# Mutating a minibinder against an Enterococcus DUF4406 protein

The target is a DUF4406 domain-containing protein from Enterococcus.

Target sequence: MSPKVVISGSMDFQKEYKELVQSFESKGCVVIDYPKLSNNLAEEYPIILSNYFRNIEAADIFYLFNKEKNEMPGYIGAASFSELAYAVSQNLIHDKQIEIILAERPAENVPCSPEVKLWLQYEWLKIDNETDRF

Starting binder sequence: MFSDLSREDRIRYLVLGFAFPQAAREYGRRPTAEDVLSYLRDSNDRKDRAIFALFASNPEFQELLRRLQ

Predicted starting complex, target first:
Amino acid sequence: MSPKVVISGSMDFQKEYKELVQSFESKGCVVIDYPKLSNNLAEEYPIILSNYFRNIEAADIFYLFNKEKNEMPGYIGAASFSELAYAVSQNLIHDKQIEIILAERPAENVPCSPEVKLWLQYEWLKIDNETDRF
Amino acid sequence: MFSDLSREDRIRYLVLGFAFPQAAREYGRRPTAEDVLSYLRDSNDRKDRAIFALFASNPEFQELLRRLQ
């Protein structure tokens, strides 16, 4: 079975997500979700979010593309943090083995950096190594 | 599985995974429900503002936030 990948991150990185999807697919993975723009986000987001959480439950790999945004290297917003925390909870509570990967280490000024630093220390997450990427 | 959880447990996951600790750091205190909603509403991140809309449209999420403050 091809590994199933969920990509998380800001909606600002649409070009990068298309490249990332191609990269995962070239390595035999199937990307089952990634952040997409919507012209009617407020109306559609409850459905988008619910489907996204279901896709995290089915994932073999959760990849958070946390590149710089808002002058914060390794930026993770509150919404993306909830998706990351949900992936972690699947492993902790439901004994899953989702591989949870961040594109880069969040800078100290990223609001959730204390939690992410702790989770990296516990090895619940890892930072992407581009030479070993999928 | 999230799809198998009761509505209350799904709300708990969302609240605990969302903005609560970030709002706590922003305001330097245990946040009120209003603090968490304001943090999301005023975010420079479109996903965060969409989550605000989810909270604003669902009184159970708002009530759970008030219980946690």
């Amino acid at each position: 079975m091809s590994p199933k990948v969920v990509i998380s991150g800001s909606m600002d990185f649409q070009k990068e997500y298309k490249e990332l999807v191609q990269s995962f697919e070239s390595k035999g993975c199937v990307v089952i979700d990634y952040p997409k723009l919507s012209n009617n986000l407020a109306e559609e987001y409850p459905i988008i979010l619910s489907n996204y959480f279901r896709n995290i439950e089915a994932a073999d790999i959760f990849y958070l593309f946390n590149k710089e945004k808002n002058e914060m290297p390794g930026y993770i917003g509150a919404a993306s943090f909830s998706e990351l925390a949900y992936a972690v909870s699947q492993n902790l509570i439901h004994d899953k083995q989702i591989e949870i990967i961040l594109a880069e280490r969040p800078a100290e000024n990223v609001p959730c950096s204390p939690e992410v630093k702790l989770w990296l220390q516990y090895e619940w997450l890892k930072i992407d190594n581009e030479t070993d990427r999928f | 599985m999230f799809s198998d959880l009761s509505r209350e447990d799904r709300i708990r996951y969302l609240v605990l995974g969302f903005a609560f600790p970030q709002a706590a750091r922003e305001y330097g205190r245990r946040p009120t429900a209003e603090d968490v909603l304001s943090y999301l509403r005023d975010s420079n991140d479109r996903k965060d503002r969409a989550i605000f809309a989810l909270f604003a449209s669902n009184p159970e999420f708002q009530e759970l936030l008030r219980r946690l403050q």

All structures and binding outcomes here are computed predictions, and none has been measured.

1. The first candidate carries I51L in the binder's third helix. The starting design, our first template, has no reliable placement on the target, so Ile51's contacts are unknown. Does I51L favour or disfavour binding? It favours predicted binding, and the candidate becomes the template. Leu51 rests against target Tyr45 and Ala79. Leucine branches farther from the backbone than isoleucine, which may suit both the helix and this nonpolar patch.

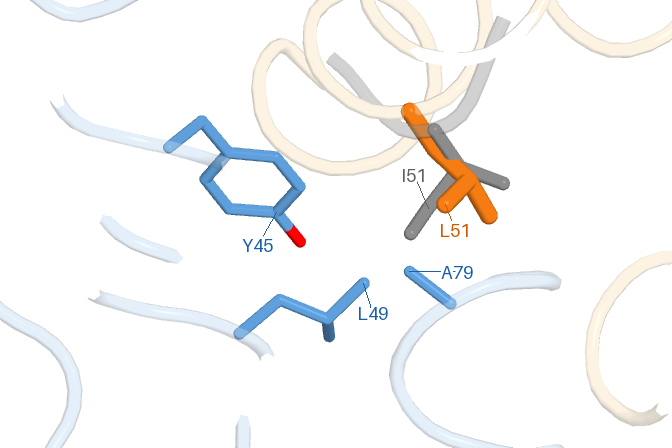
I51L beside target Tyr45, Leu49 and Ala79, with the old side chain in gray, the new one in orange and target residues in blue. The close-ups each come from a single predicted structure, whose polar contacts are dashed; the text counts only contacts that most of the models share.

2. Binder Arg25 hydrogen-bonds to the backbone of target Pro111, touches Pro114 and forms a salt bridge with Glu115. Binder Arg46 lies against target Met11 and Leu37 and pairs with Asp12. Does R25V+R46Y make the binder stick better? No, predicted binding is far worse, and the template stays. No dependable bound structure emerges. A branched valine in the helix or a rigid ring near target Met11 might fit poorly, but the effects cannot be separated.

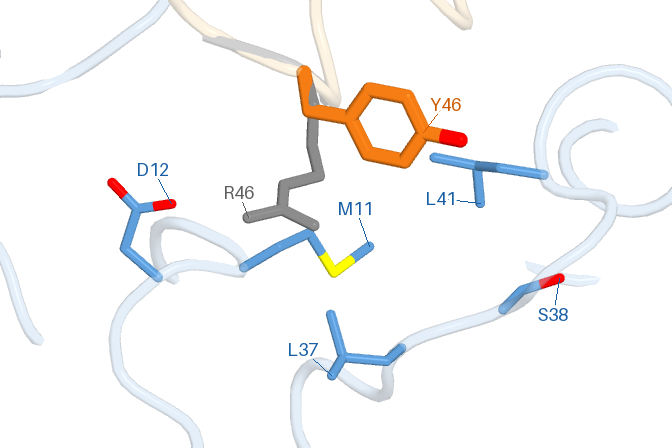
R46Y with target Met11, Asp12, Leu37, Ser38 and Leu41.

3. Binder Lys47 hydrogen-bonds to target Ser80 and the Gly9 backbone, touches Met11 and Ala79, and forms a salt bridge with Glu83. Binder Ala50 sits against target Leu41 and Tyr45. How does K47T+A50W change binding? It severely erodes modelled binding, and both mutations are dropped. The binder's position becomes uncertain. Threonine is probably too short to reach lysine's polar partners, and tryptophan may crowd a space that suits a methyl group.

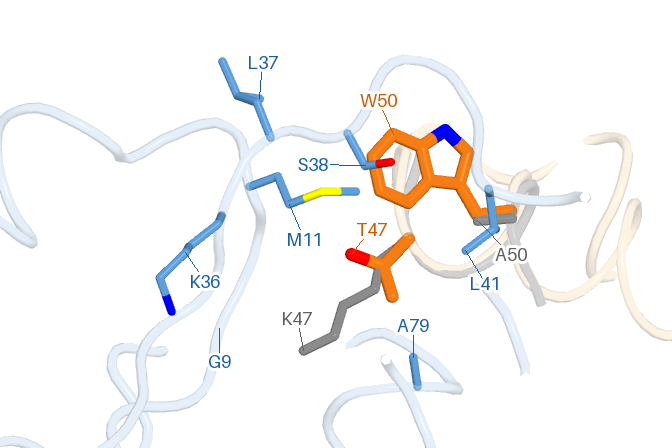
K47T+A50W with target Gly9, Met11, Lys36, Leu37, Ser38, Leu41 and Ala79.

4. Ile11, in the binder's first helix, touches target Phe53, while binder Ala50 meets target Leu41 and Tyr45. Is I11L+A50E expected to enhance or reduce affinity? It is expected to reduce it, so the template stands. The candidate cannot be placed reliably. Glutamate would bring a charge to a largely nonpolar patch, though the altered shape at position 11 could also contribute.

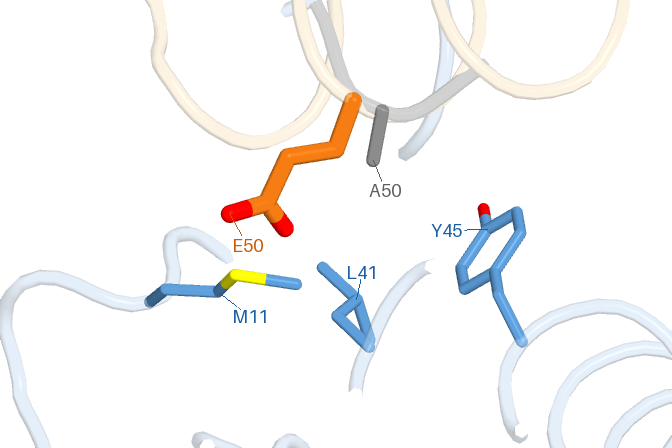
A50E with target Met11, Leu41 and Tyr45.

5. Binder Arg25 contacts target Pro111, Pro114 and Glu115. Asp45, in a binder loop, touches target Lys69 and Tyr75 and hydrogen-bonds to the latter. Does R25H+D45Q weaken binding? Yes, greatly in the prediction, and neither mutation is kept. There is no trustworthy complex to inspect. The longer, neutral glutamine may fail to reproduce aspartate's hydrogen bond, although histidine's share of the loss is unknown.

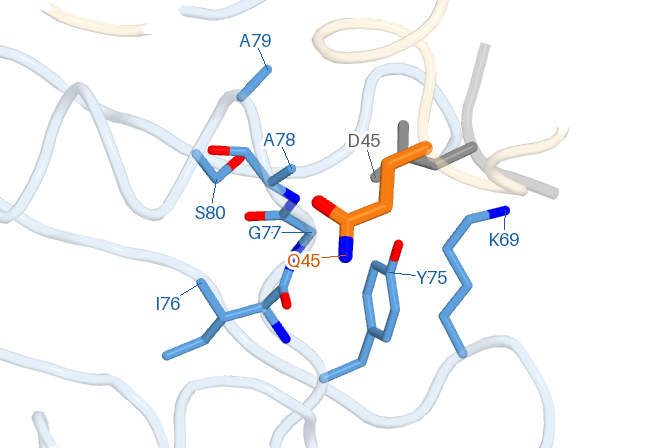
D45Q laid onto the template's pose, with target Lys69, Tyr75, Ile76, Gly77, Ala78, Ala79 and Ser80.

6. In the binder's first helix, Arg7 pairs with target Glu57 but lies near the like charge of target Arg54. Binder Gln22 touches target Pro111. Does R7F+Q22H favour or disfavour binding? It favours computed binding, and both mutations enter the template. Phe7 lies against target Ser50, Phe53 and Arg54. His22 hydrogen-bonds to the target backbone at Ile76 and Ala78 and nestles among Gly77, Ala78, Phe81, Pro111 and Cys112. Binder Ile11 also gains contact with target Tyr86. Replacing charge repulsion with aromatic packing may help, as may histidine's snug fit.

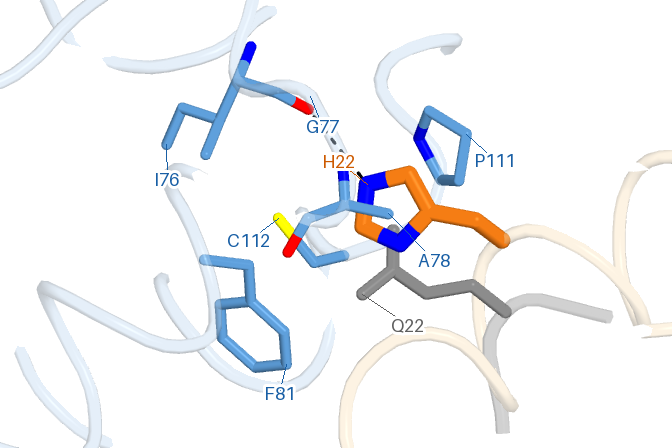
Q22H with target Ile76, Gly77, Ala78, Phe81, Pro111 and Cys112.

7. Binder Phe7 now meets target Ser50, Phe53 and Arg54, and binder Ile11 meets target Leu49, Phe53 and Tyr86. Binder Asp48 hydrogen-bonds to the target backbone at Ala78 and Ala79. Does F7I+I11L+D48M make the binder stick better? No, predicted binding is much worse, and the candidate is discarded. Its placement is unreliable. Methionine cannot reproduce aspartate's hydrogen bonds, which is one plausible cause, and reshaping the packing around target Phe53 is another.

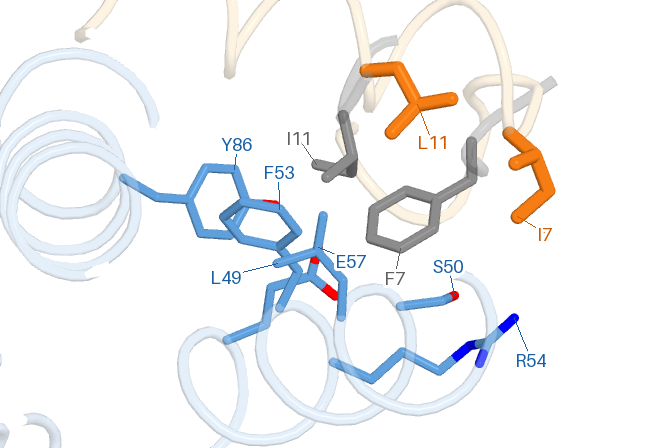
F7I+I11L with target Leu49, Ser50, Phe53, Arg54, Glu57 and Tyr86.

8. Leu54, in the binder's third helix, rests on target Pro46. How does L54M change binding? It leaves predicted binding about as it is, and the template keeps leucine. Met54 touches target Pro46 and also reaches Leu49. Either hydrophobic side chain seems adequate here, and an added contact need not bring a gain.

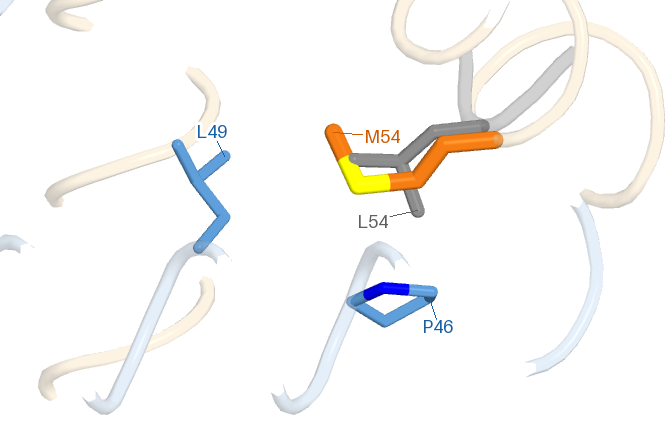
L54M with target Pro46 and Leu49.

9. In the binder's first helix, Ala19 grazes target Ala78 and Pro21 touches target Glu115. Ser57, in the third helix, has no lasting target contact. Is A19V+P21L+S57R expected to enhance or reduce affinity? It is expected to enhance it greatly, and all three mutations join the template. Val19 sits against target Ala78, Leu21 has no consistent partner, and Arg57 just brushes target Ala42. Binder Asp45 loses its contact with target Lys69. These modest changes hardly explain so large a gain. Valine may fill a gap, and removing proline may steady the helix, but neither is tested alone.

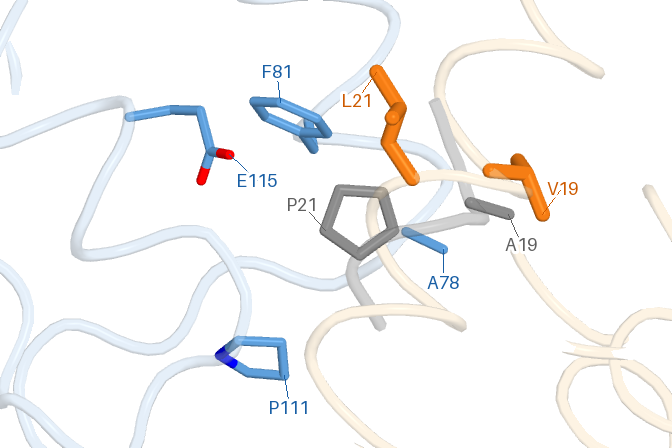
A19V+P21L with target Ala78, Phe81, Pro111 and Glu115.

10. Binder Ile11 contacts target Leu49, Phe53 and Tyr86, and binder Leu54 contacts target Pro46. Does I11V+L54Q weaken binding? Yes, it is predicted to, so the template is unchanged. The shorter Val11 no longer reaches target Tyr86, while polar Gln54 still meets Pro46. Elsewhere, binder Lys47 gains target Tyr45, but binder His22 and Asp48 lose target Cys112 and Ala78, respectively. Thinner hydrophobic packing may let the binder shift.

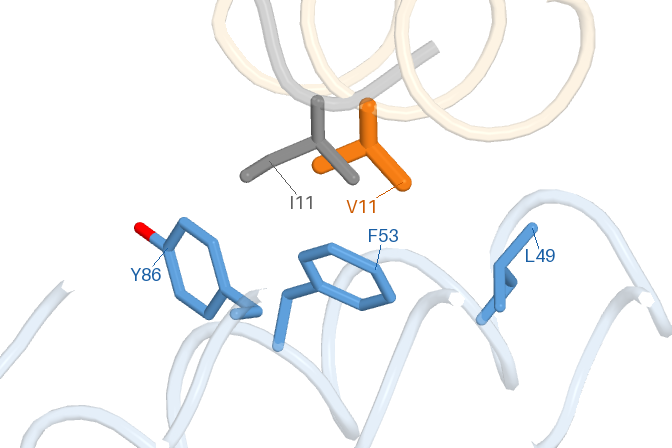
I11V with target Leu49, Phe53 and Tyr86.

11. Tyr39, in the binder's second helix, only skims target Ala78 and Pro111, while binder Asp45 hydrogen-bonds to target Tyr75. Does Y39I+D45K favour or disfavour binding? It strongly disfavours modelled binding and is set aside. No convincing bound arrangement remains. Lysine may forfeit the hydrogen bond and repel nearby target Lys69, and replacing tyrosine could disturb the binder's own packing.

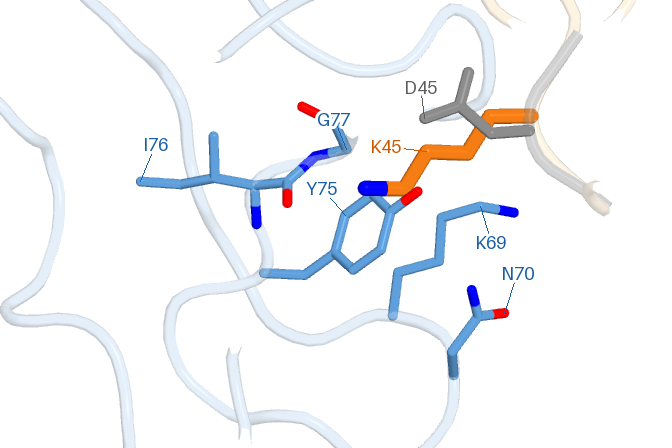
D45K laid onto the template's pose, with target Lys69, Asn70, Tyr75, Ile76 and Gly77.

12. Binder Arg12 lightly touches target Pro46 and Leu49, and binder Ala50 fits against target Leu41 and Tyr45. Does R12M+A50G make the binder stick better? No, it makes predicted binding worse, and the template stays. Met12 settles against target Leu49, but Gly50 scarcely reaches alanine's partners. Binder His22 and Asp48 again lose target Cys112 and Ala78. Glycine removes a packing methyl group and tends to loosen helices, which may outweigh anything methionine adds.

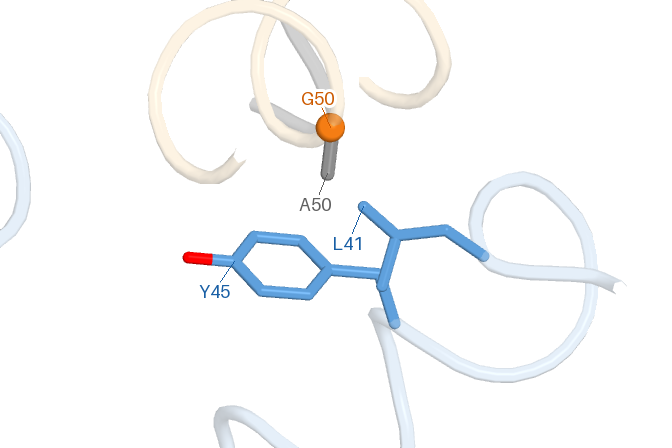
A50G with target Leu41 and Tyr45.

13. Binder Asp45 hydrogen-bonds to target Tyr75, binder Arg46 contacts target Met11, Asp12 and Leu37, and binder Asp48 holds the target backbone at Ala78 and Ala79. How does D45S+R46A+D48P change binding? It sharply erodes computed binding, and the candidate is dropped. Ser45 bonds to target Lys69 instead, Ala46 keeps only Met11, and Pro48 merely grazes Ala79. Binder Asn44 loses its backbone bond to target Lys69 and binder Leu51 loses target Ala79, though binder Lys47 gains target Tyr45. Losing the aspartates' hydrogen bonds is a likely cause, but no mutation is isolated.

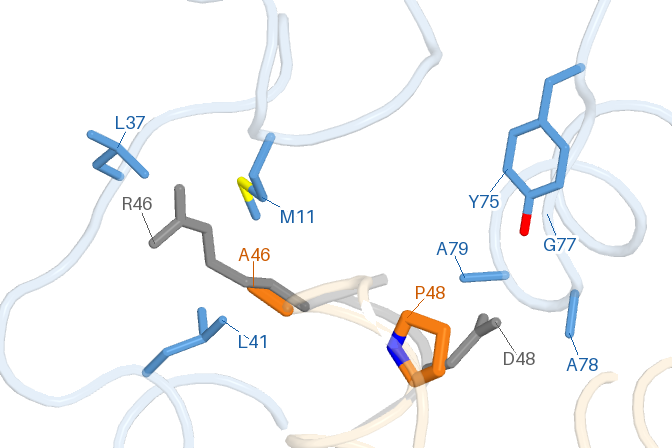
R46A+D48P with target Met11, Leu37, Leu41, Tyr75, Gly77, Ala78 and Ala79.

14. Binder Phe7 covers target Ser50, Phe53, Arg54 and Glu57, and binder Val19 touches target Ala78. Is F7E+V19F expected to enhance or reduce affinity? It is expected to reduce it greatly, so neither mutation is kept. Glu7 makes no stable contact, while Phe19 still meets only Ala78. Binder Leu14 loses target Tyr86, and binder Asp45 regains target Lys69. Glutamate gives up the ring's packing and may be repelled by target Glu57, and extra bulk at position 19 could add to the cost.

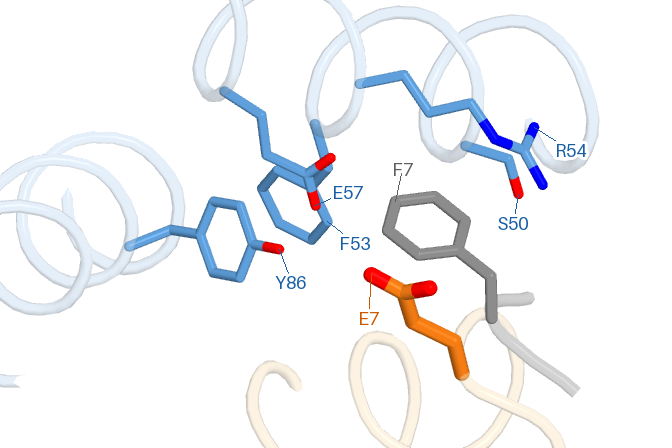
F7E with target Ser50, Phe53, Arg54, Glu57 and Tyr86.

15. Binder Phe7 occupies that same patch, binder Glu8 brushes target Ser50, and binder Phe18 lies on target Phe81, Ser82 and Ala85. Does F7L+E8N+F18R weaken binding? Yes, in the model it does, and the template holds. Leu7 and Asn8 have no persistent contacts, while Arg18 keeps phenylalanine's neighbours. Binder Leu14 gains target Ser82 and Ala85 and binder Leu21 gains target Glu115, but binder Val15 loses target Ser82. The missing ring at position 7 and a charge on a mostly nonpolar surface at position 18 are both plausible causes.

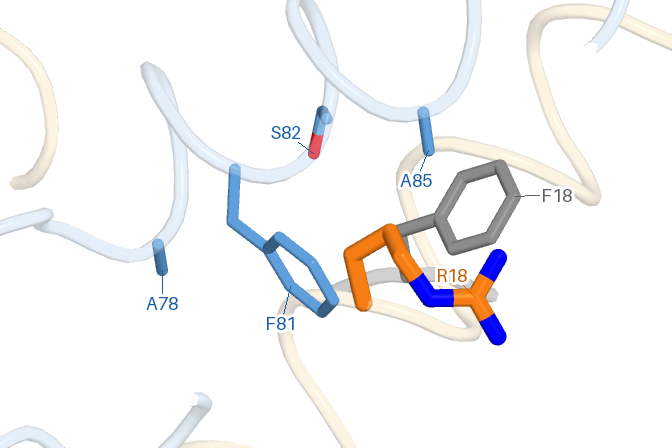
F18R with target Ala78, Phe81, Ser82 and Ala85.

16. Binder Arg25 touches target Pro111 and Pro114 and forms a salt bridge with Glu115. Binder Arg46 touches target Met11 and Leu37 and pairs with Asp12. Does R25G+R46A favour or disfavour binding? It favours predicted binding, and the candidate becomes the template. Gly25 only skims target Pro111, Ala46 retains Met11, and binder Leu21 gains contact with target Glu115. The contacts do not readily explain the gain, but the salt bridges may not repay the cost of immobilising and desolvating long side chains. In hindsight, candidates 2, 5 and 13 probably suffer from something other than simply losing these arginines.

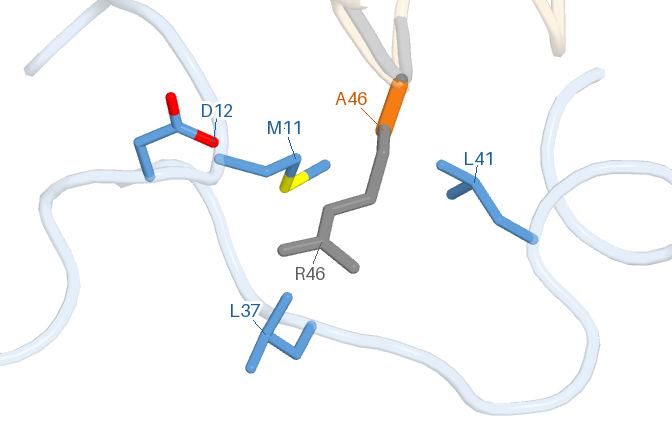
R46A with target Met11, Asp12, Leu37 and Leu41.

17. Neither Ser3, in a binder loop, nor Arg10, in its first helix, keeps contact with the target. Does S3R+R10K make the binder stick better? No, predicted binding stays roughly where it was, and the template is retained. Arg3 and Lys10 also lack regular target partners, which probably explains the indifference.

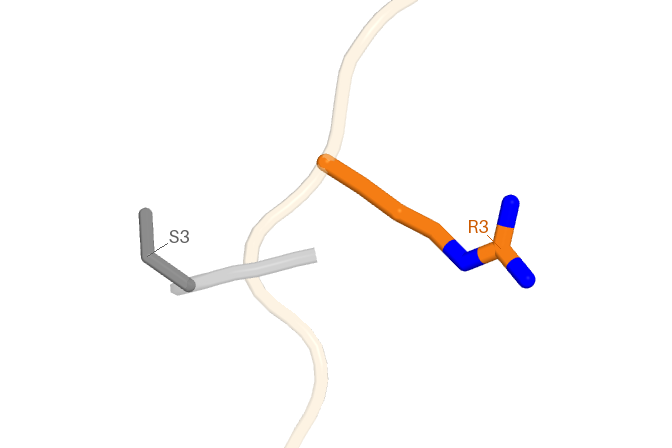
S3R with the old binder laid onto the new pose and no target residue near enough to draw.

The best design overall is candidate 16, which is predicted to bind far better than the start. It carries R7F+A19V+P21L+Q22H+R25G+R46A+I51L+S57R, and its interface is modelled with confidence.

Final binder sequence: MFSDLSFEDRIRYLVLGFVFLHAAGEYGRRPTAEDVLSYLRDSNDAKDRALFALFARNPEFQELLRRLQ

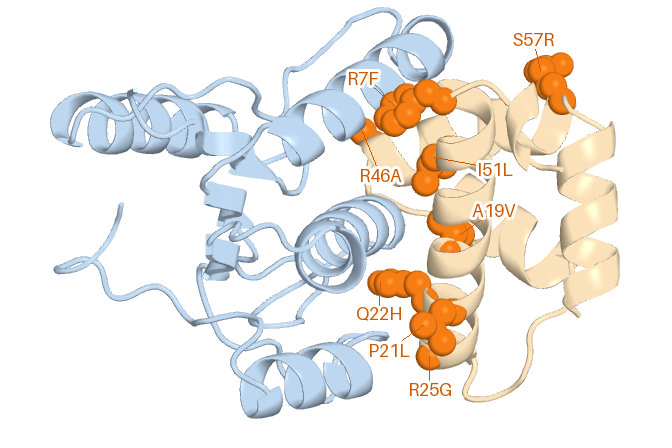
The final complex, with the target in pale blue, the binder in pale orange and side chains that differ from the start as orange spheres.

The predictions favour a hydrophobic face on the binder's first helix. Aromatic Phe7, with Ile11, Leu14 and Val15, covers the region around target Leu49, Phe53 and Tyr86. Binder Phe18 and Val19 continue that face over target Phe81 and Ala78, and binder His22 adds a hydrogen bond to the backbone of target Ile76.

They also favour a polar cluster where the binder's third helix begins: Asn44 for target Lys69 and Asn70, Asp45 for target Tyr75, Lys47 for target Gly9, Ser80 and Glu83, and Asp48 for the target backbone at Ala78 and Ala79. Beyond it, the binder's small Ala50 and larger Leu51 suit target Tyr45, and leucine or methionine at position 54 suits target Pro46. Small residues are favoured over arginines at binder positions 25 and 46, at least as a pair.

Most mutations are tested in groups, so the warnings are inferences. The predictions argue against replacing binder Asp45, Lys47 or Asp48, losing the ring at position 7, reshaping Ile11, putting charge at 18 or proline at 21, and exchanging Ala50 for glycine or a bulky or charged residue.